# Editing a minibinder against an acyl carrier protein

The starting design was a 71-residue minibinder that laid its second helix across an acyl carrier protein from *Faecalibaculum rodentium*. The structures and binding changes described here were all computed, with none measured in the laboratory.

Target sequence: SRIYSTTAAFYTGLEKQLRDPGIARSCNDGTERNTDMTESIQVLIARHLDVDKAAVTETARLREDLDMDEISSMELGLAISELTGTEVSEEDMDELITVQDVMQFIQRAG

Starting binder sequence: PSEAEYEAFLAKLPDLARFLRRNRGKLSKAEFNAYIRRFLKENAAAIREYKRRKRLRRRARKKKKKKKKNN

Predicted starting complex, target first:
Amino acid sequence: SRIYSTTAAFYTGLEKQLRDPGIARSCNDGTERNTDMTESIQVLIARHLDVDKAAVTETARLREDLDMDEISSMELGLAISELTGTEVSEEDMDELITVQDVMQFIQRAG
Amino acid sequence: PSEAEYEAFLAKLPDLARFLRRNRGKLSKAEFNAYIRRFLKENAAAIREYKRRKRLRRRARKKKKKKKKNN
Repeated sequence: SRIYSTTAAFYTGLEKQLRDPGIARSCNDGTERNTDMTESIQVLIARHLDVDKAAVTETARLREDLDMDEISSMELGLAISELTGTEVSEEDMDELITVQDVMQFIQRAG
Repeated sequence: PSEAEYEAFLAKLPDLARFLRRNRGKLSKAEFNAYIRRFLKENAAAIREYKRRKRLRRRARKKKKKKKKNN
């Protein structure tokens, strides 16, 4: 009930953004593009882990090589959730060791 | 955020970690995501400062290594 009022205010803002579906769907039309998807995920990871894109190789380890910590792990998990339209658990994030693991997770969820 | 506010944020991190560990497997994915969204939103300013300080430390290490190699 009390939470319900606050949630409605937030959704009103989201509704306005969704009125322009081009913004929410400016990505792809669901056509598979291996190179484009790989590069997009690398940019996503670089942004949320705050590292150079060049360091985000498929074999790079999120914690050991890209300096992911508790904060960036939480942020990356939410970004993956928004990208895939699914909810990503703590257990899911624990299984993601390398950039390749993230790519495979996103492909499987999408 | 003030230094006191920032240190208060850092003190929350062990408590958050314990909460998530104790509730591992007991939270639905939706409950976990809602909790994390709330935590990040409520601490957004402190998190920006945390990331800024982390970025500066990382740059300082790379700059020192680069100068050592050039010498």

The middle of that helix covered the target's hydrophobic Ile71, Met74 and Leu78. Basic side chains farther along reached target Asp50, Asp67, Asp69 and Glu75. At the opposite end, the binder's loop and the start of the helix met the target's acidic stretch from Glu87 to Asp94.

Each step edited the best binder so far, called the baseline, and was compared with it.

## Step 1: Leu20→Phe

Leu20, in the binder's first helix, only grazed target Glu90. With phenylalanine there, predicted binding was stronger, and the edit entered the baseline.

The ring brushed target Met74 as well as Glu90. Binder Asn33 and Arg37 gained polar contacts with target Glu87, while binder Arg24 lost its salt bridges to Glu90 and Asp94. The larger side chain may have adjusted how the helices sat, since its own contacts were too light to explain much.

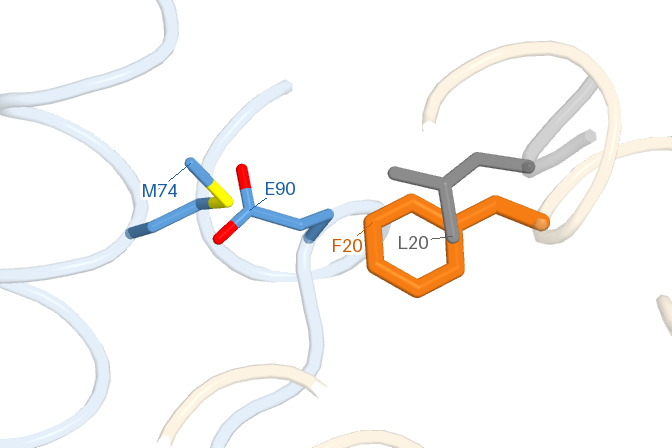
Leu20→Phe near target Met74 and Glu90, with the old side chain in gray, the new one in orange and target residues in blue. Here and below, any dashes link polar atoms that lie close in one sampled model; only those that persist from model to model count as bonds in the text.

## Step 2: Phe20→Leu + Phe39→Asn

Phe20 lay at the edge of the interface, whereas Phe39, in the second helix, packed against target Met74. The modelled interaction became much weaker, and the pair was discarded.

Neither replacement kept a steady target contact. Asparagine is a small, polar partner for methionine, but the simultaneous reversal at position 20 left the cause unresolved.

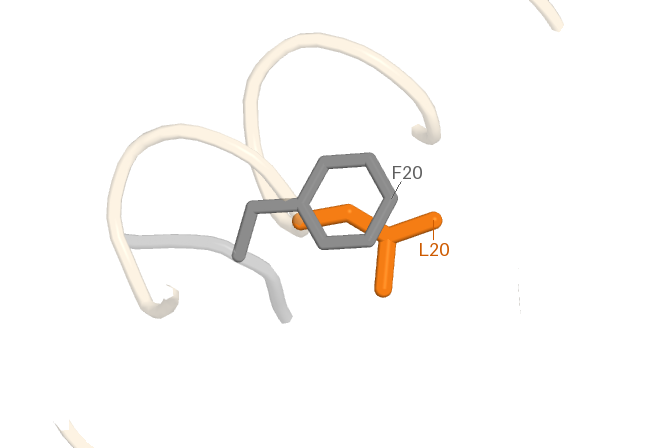
Phe20→Leu, with the old binder superimposed on the new pose and no target residue near enough to draw.

## Step 3: Arg61→Tyr

Arg61, far along the second helix, made only glancing contact with target Asp67. Tyrosine lowered predicted affinity and was not kept.

The new side chain had no lasting contact with the target. Even a loosely placed positive charge may have helped beside this acidic surface.

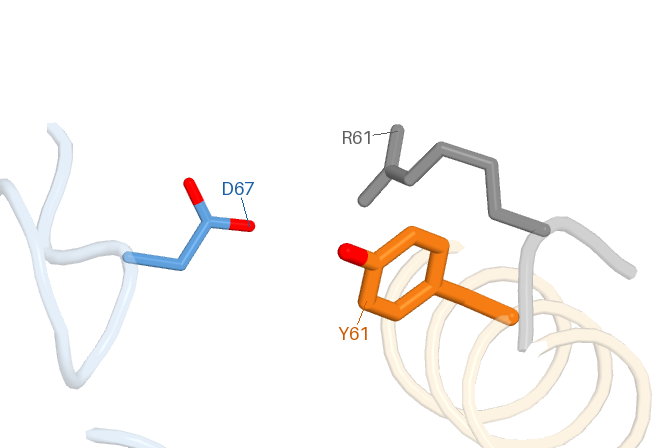
Arg61→Tyr beside target Asp67.

## Step 4: Arg58→Phe

Binder Arg58 hydrogen-bonded to the backbone of target Asp50 and formed a salt bridge with Asp67. The edit was predicted to impair binding, so arginine stayed.

Phenylalanine lost these contacts and made no steady new ones. With neither a charge nor a side-chain hydrogen-bond donor, it was probably ill suited to these acidic loops.

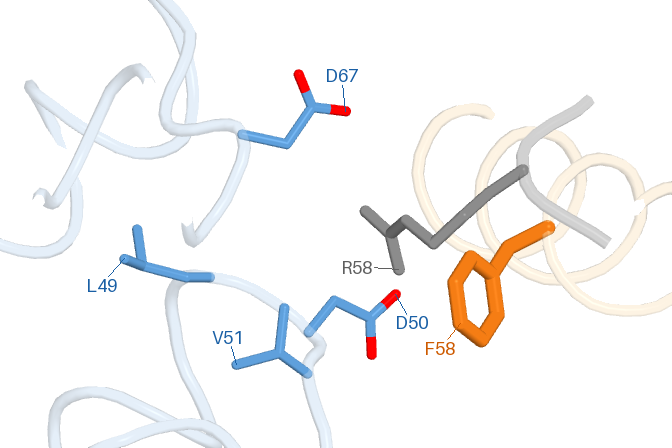
Arg58→Phe near target Leu49, Asp50, Val51 and Asp67.

## Step 5: Leu16→Ile + Lys54→Glu

Leu16, in the first helix, rested on target Met74. Lys54, in the second, lay against target Asp67, hydrogen-bonded to its backbone and paired with Asp69. Predicted affinity fell sharply, leaving the baseline unchanged.

Ile16 scarcely reached Met74, and Glu54 put a negative charge beside Asp69. Looser packing and repulsion could both have contributed.

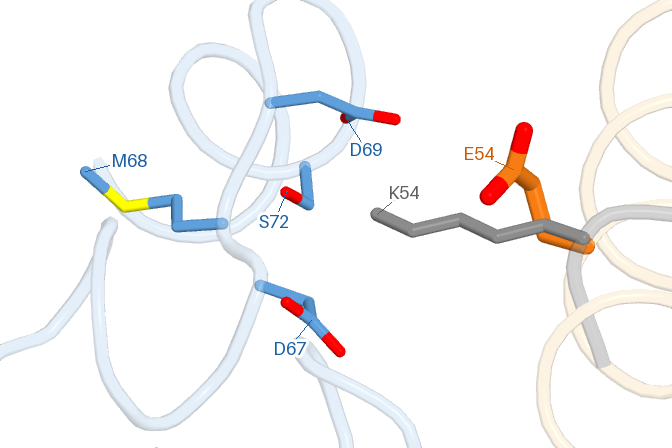
Lys54→Glu near target Asp67, Met68, Asp69 and Ser72.

## Step 6: Lys29→Glu

Near the start of the second helix, Lys29 packed against target Glu87 and Ser89 and formed a salt bridge with Asp92. Reversing its charge made predicted binding far weaker, and the edit was dropped.

Glutamate preserved the packing but faced Asp92 with a like charge, making repulsion the likely cause.

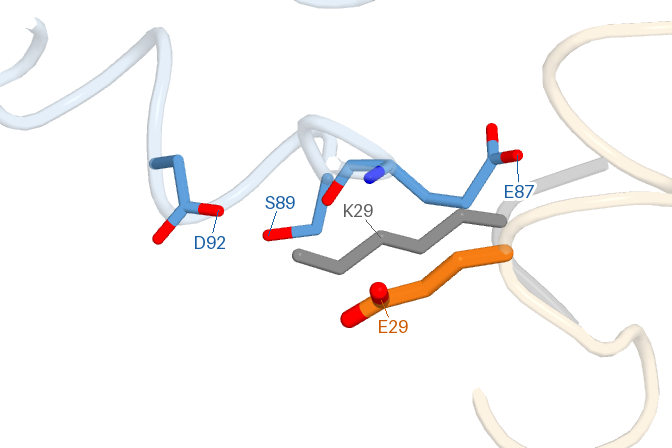
Lys29→Glu beside target Glu87, Ser89 and Asp92.

## Step 7: Leu40→His + Lys54→Ala

Leu40, midway along the second helix, leaned on target Glu75, while Lys54 engaged Asp67 and Asp69. Together the edits were predicted to impair binding severely, and neither was retained.

His40 gained a hydrogen bond to Glu75, but Ala54 had no steady target contact. The binder shifted, losing the salt bridges from its Arg24 to target Glu91 and from its Arg58 to target Asp67. The new hydrogen bond evidently did not offset the other changes.

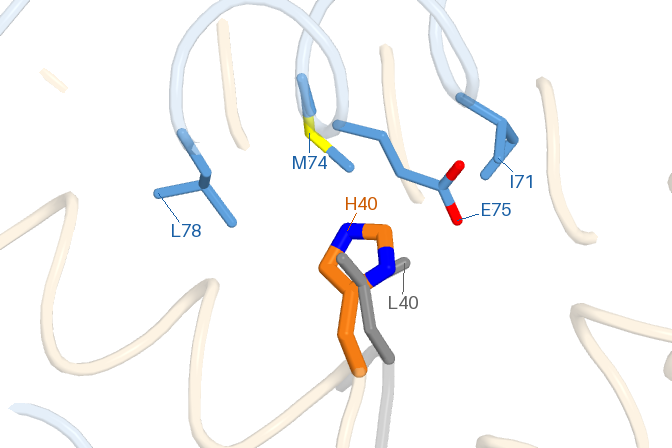
Leu40→His near target Ile71, Met74, Glu75 and Leu78, with the old binder superimposed on the new pose.

## Step 8: Leu13→Gln + Ile36→Val

Leu13, in the first helix, touched target Ile71, and Ile36, in the second, covered Met74 and Leu78. The modelled interaction weakened greatly, so the baseline stood.

Both replacements kept the same partners, so these contacts did not explain the loss. Polar glutamine and smaller valine might each have covered the hydrophobic patch less well.

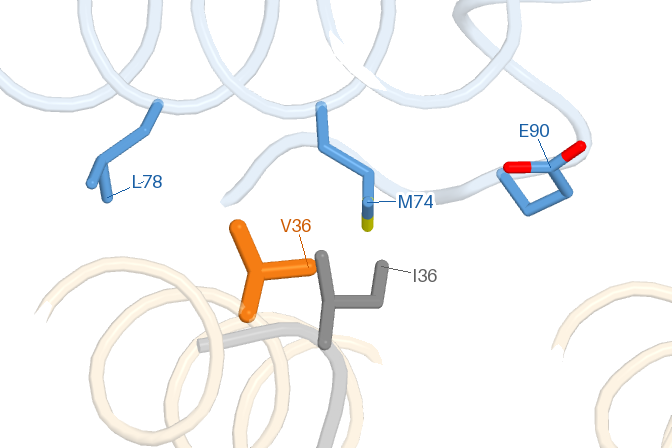
Ile36→Val near target Met74, Leu78 and Glu90.

## Step 9: Lys54→His

This edit changed only the binder lysine that reached target Asp67 and Asp69. Predicted affinity was much lower, and lysine was retained.

Histidine merely brushed these aspartates, without the backbone hydrogen bond or salt bridge. It is shorter and mostly uncharged at neutral pH. Consistent with the glutamate and alanine variants, the site appeared to need a long, positive side chain.

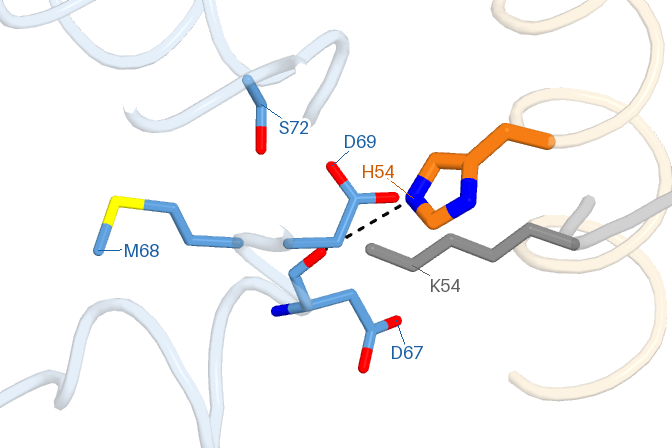
Lys54→His near target Asp67, Met68, Asp69 and Ser72.

## Step 10: Leu40→Met

Binder Leu40 sat against target Glu75, beside the hydrophobic patch. Methionine gave weaker predicted binding and was set aside.

It reached target Met74 as well as Glu75, but binder Asn33 and Arg37 lost their polar contacts with Glu87, and Asn33 left Leu78. The local gain may have come at the expense of fit elsewhere along the helix.

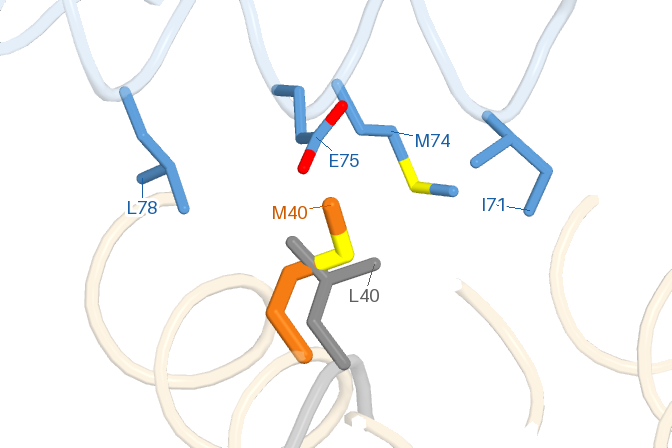
Leu40→Met near target Ile71, Met74, Glu75 and Leu78.

## Step 11: Lys29→Ala + Lys63→His

Lys29 contacted target Glu87, Ser89 and Asp92, whereas Lys63, late in the same helix, had no steady partner. The pair was predicted to improve binding, and both edits joined Phe20 in the baseline.

Ala29 still packed against Glu87 and Ser89 but gave up the salt bridge to Asp92, and His63 stayed clear of the target. Binder Arg24 regained target Glu90 and Asp94, and binder Phe32 settled onto Ser89. A small residue at position 29 may have let this end fit better, although neither edit was tested alone.

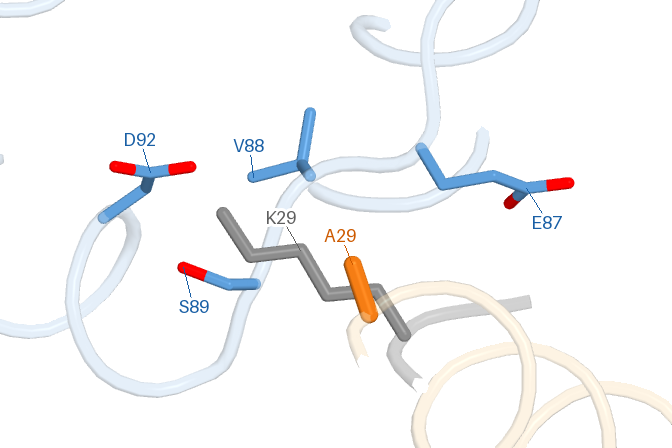
Lys29→Ala beside target Glu87, Val88, Ser89 and Asp92.

## Step 12: Phe39→Asn

Binder Phe39, which packed on target Met74, was now edited by itself. Predicted binding was far weaker, and the edit was rejected.

Asparagine again made no steady contact, and binder Arg24 lost its salt bridge to target Glu90. Met74 apparently needed the large nonpolar ring, whose removal could also account for much of the loss in step 2.

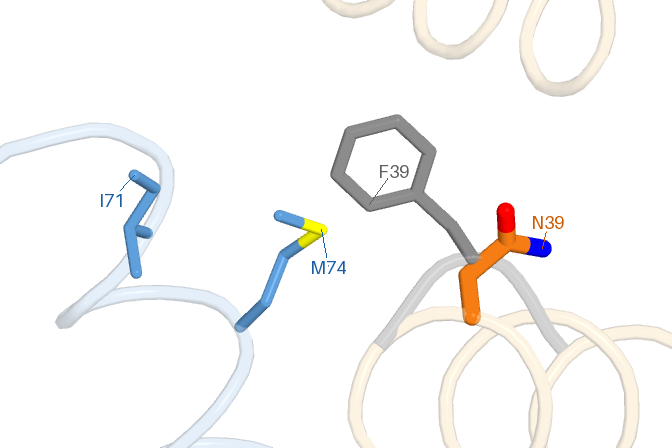
Phe39→Asn near target Ile71 and Met74.

## Step 13: Phe20→Leu + Arg24→His

Phe20 lightly touched target Glu90, while Arg24, in the binder's loop, formed salt bridges with Glu90, Glu91 and Asp94. The modelled interaction was much weaker, and the baseline was kept.

The binder moved, leaving His24 against target Ser89 and Leu20 grazing Met74 and Glu90. Losing the charge at this acidic cluster was a plausible cause, but its effect could not be separated from that of the other edit.

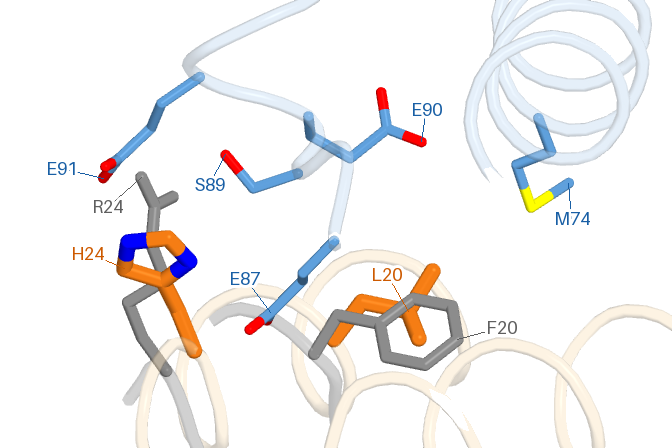
Arg24→His + Phe20→Leu near target Met74, Glu87, Ser89, Glu90 and Glu91, with the old binder superimposed on the new pose.

## Step 14: Ala17→Met

Ala17, in the first helix, had no steady contact with the target. Predicted affinity was lower with methionine, so alanine remained.

Met17 reached target Glu70 and Met74. However, binder Phe32 lost its packing on Ser89 and Glu90, and binder Arg24 lost Glu90. The added bulk may have eased the loop end away from the target.

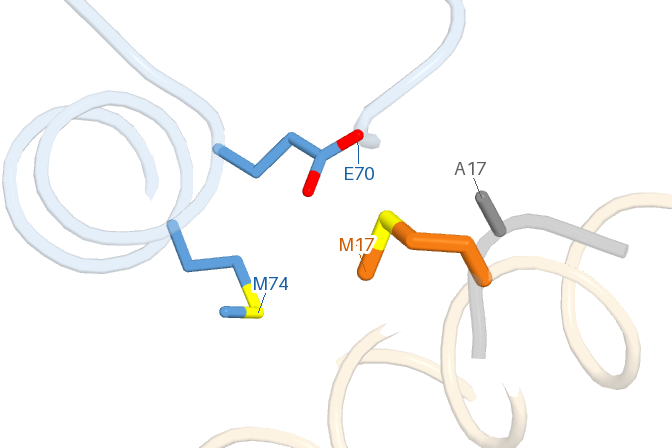
Ala17→Met near target Glu70 and Met74.

## Step 15: Lys51→Tyr

Lys51, in the second helix, formed a salt bridge with target Glu75. Tyrosine greatly weakened the modelled interaction and was not adopted.

The ring packed against target Ile71, Ser72 and Glu75, but the salt bridge disappeared. Charge pairing seemed to matter more here than broader contact.

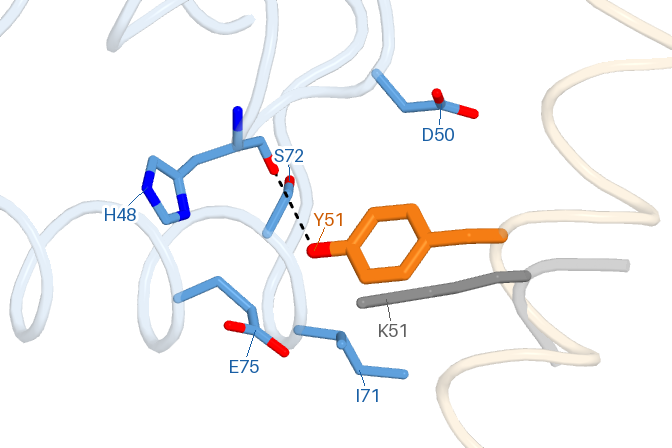
Lys51→Tyr near target His48, Asp50, Ile71, Ser72 and Glu75.

## Step 16: Ala29→Leu + Phe32→Tyr

Early in the second helix, Ala29 lay against target Glu87 and Ser89, and Phe32 against Ser89 and Glu90. Predicted binding dropped steeply, and both edits were discarded.

Leu29 kept the same partners, but Tyr32 lost Ser89, and binder Arg24 lost target Asp94. Either enlargement could have crowded this end of the interface.

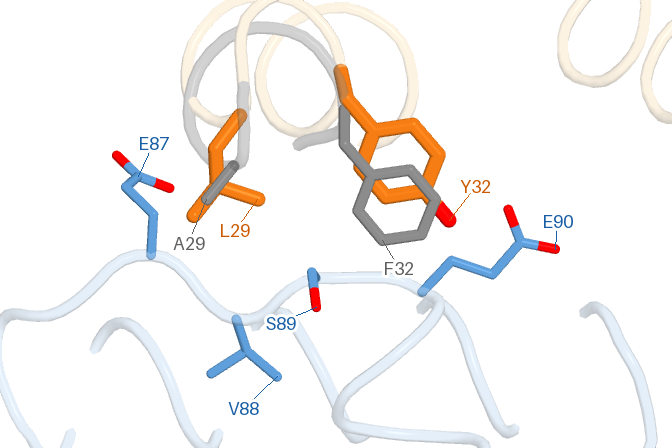
Ala29→Leu + Phe32→Tyr near target Glu87, Val88, Ser89 and Glu90.

## The resulting design

The best design came from step 11 and carried Leu20→Phe + Lys29→Ala + Lys63→His. Its predicted binding was much stronger than that of the starting design, and its interface was modelled with confidence.

Final binder sequence: PSEAEYEAFLAKLPDLARFFRRNRGKLSAAEFNAYIRRFLKENAAAIREYKRRKRLRRRARKHKKKKKKNN

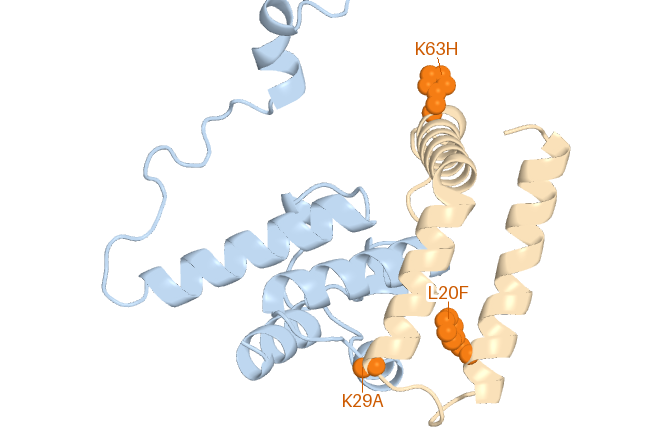
The final complex, with the target in pale blue, the binder in pale orange and side chains that differ from the start as orange spheres.

## What the target wants from a binder

The predictions favored a hydrophobic center flanked by positive charge. Binder Phe9, Leu16, Ile36, Phe39 and Ile47 covered the target's Ile71, Met74 and Leu78, with the clearest evidence for a large nonpolar side chain at position 39. Nearby, phenylalanine was preferred to leucine at position 20, and leucine to methionine at position 40.

On one flank, the models favored long, basic residues: binder Lys51 for target Glu75, Lys54 for Asp67 and Asp69, and Arg58 for Asp50 and Asp67, with Arg61 nearby. Binder Tyr50 and Arg55 also contacted these loops but were never varied. On the other flank, binder Arg24 met target Glu90, Glu91 and Asp94, while binder Asn33 and Arg37 held Glu87. Alanine at position 29 and phenylalanine at 32 suited this end, although neither was assessed in isolation.

The predictions disfavored acidic residues facing the target's aspartates, aromatic rings in place of the basic residues at positions 51, 54, 58 and 61, and added contacts that came at the cost of existing ones.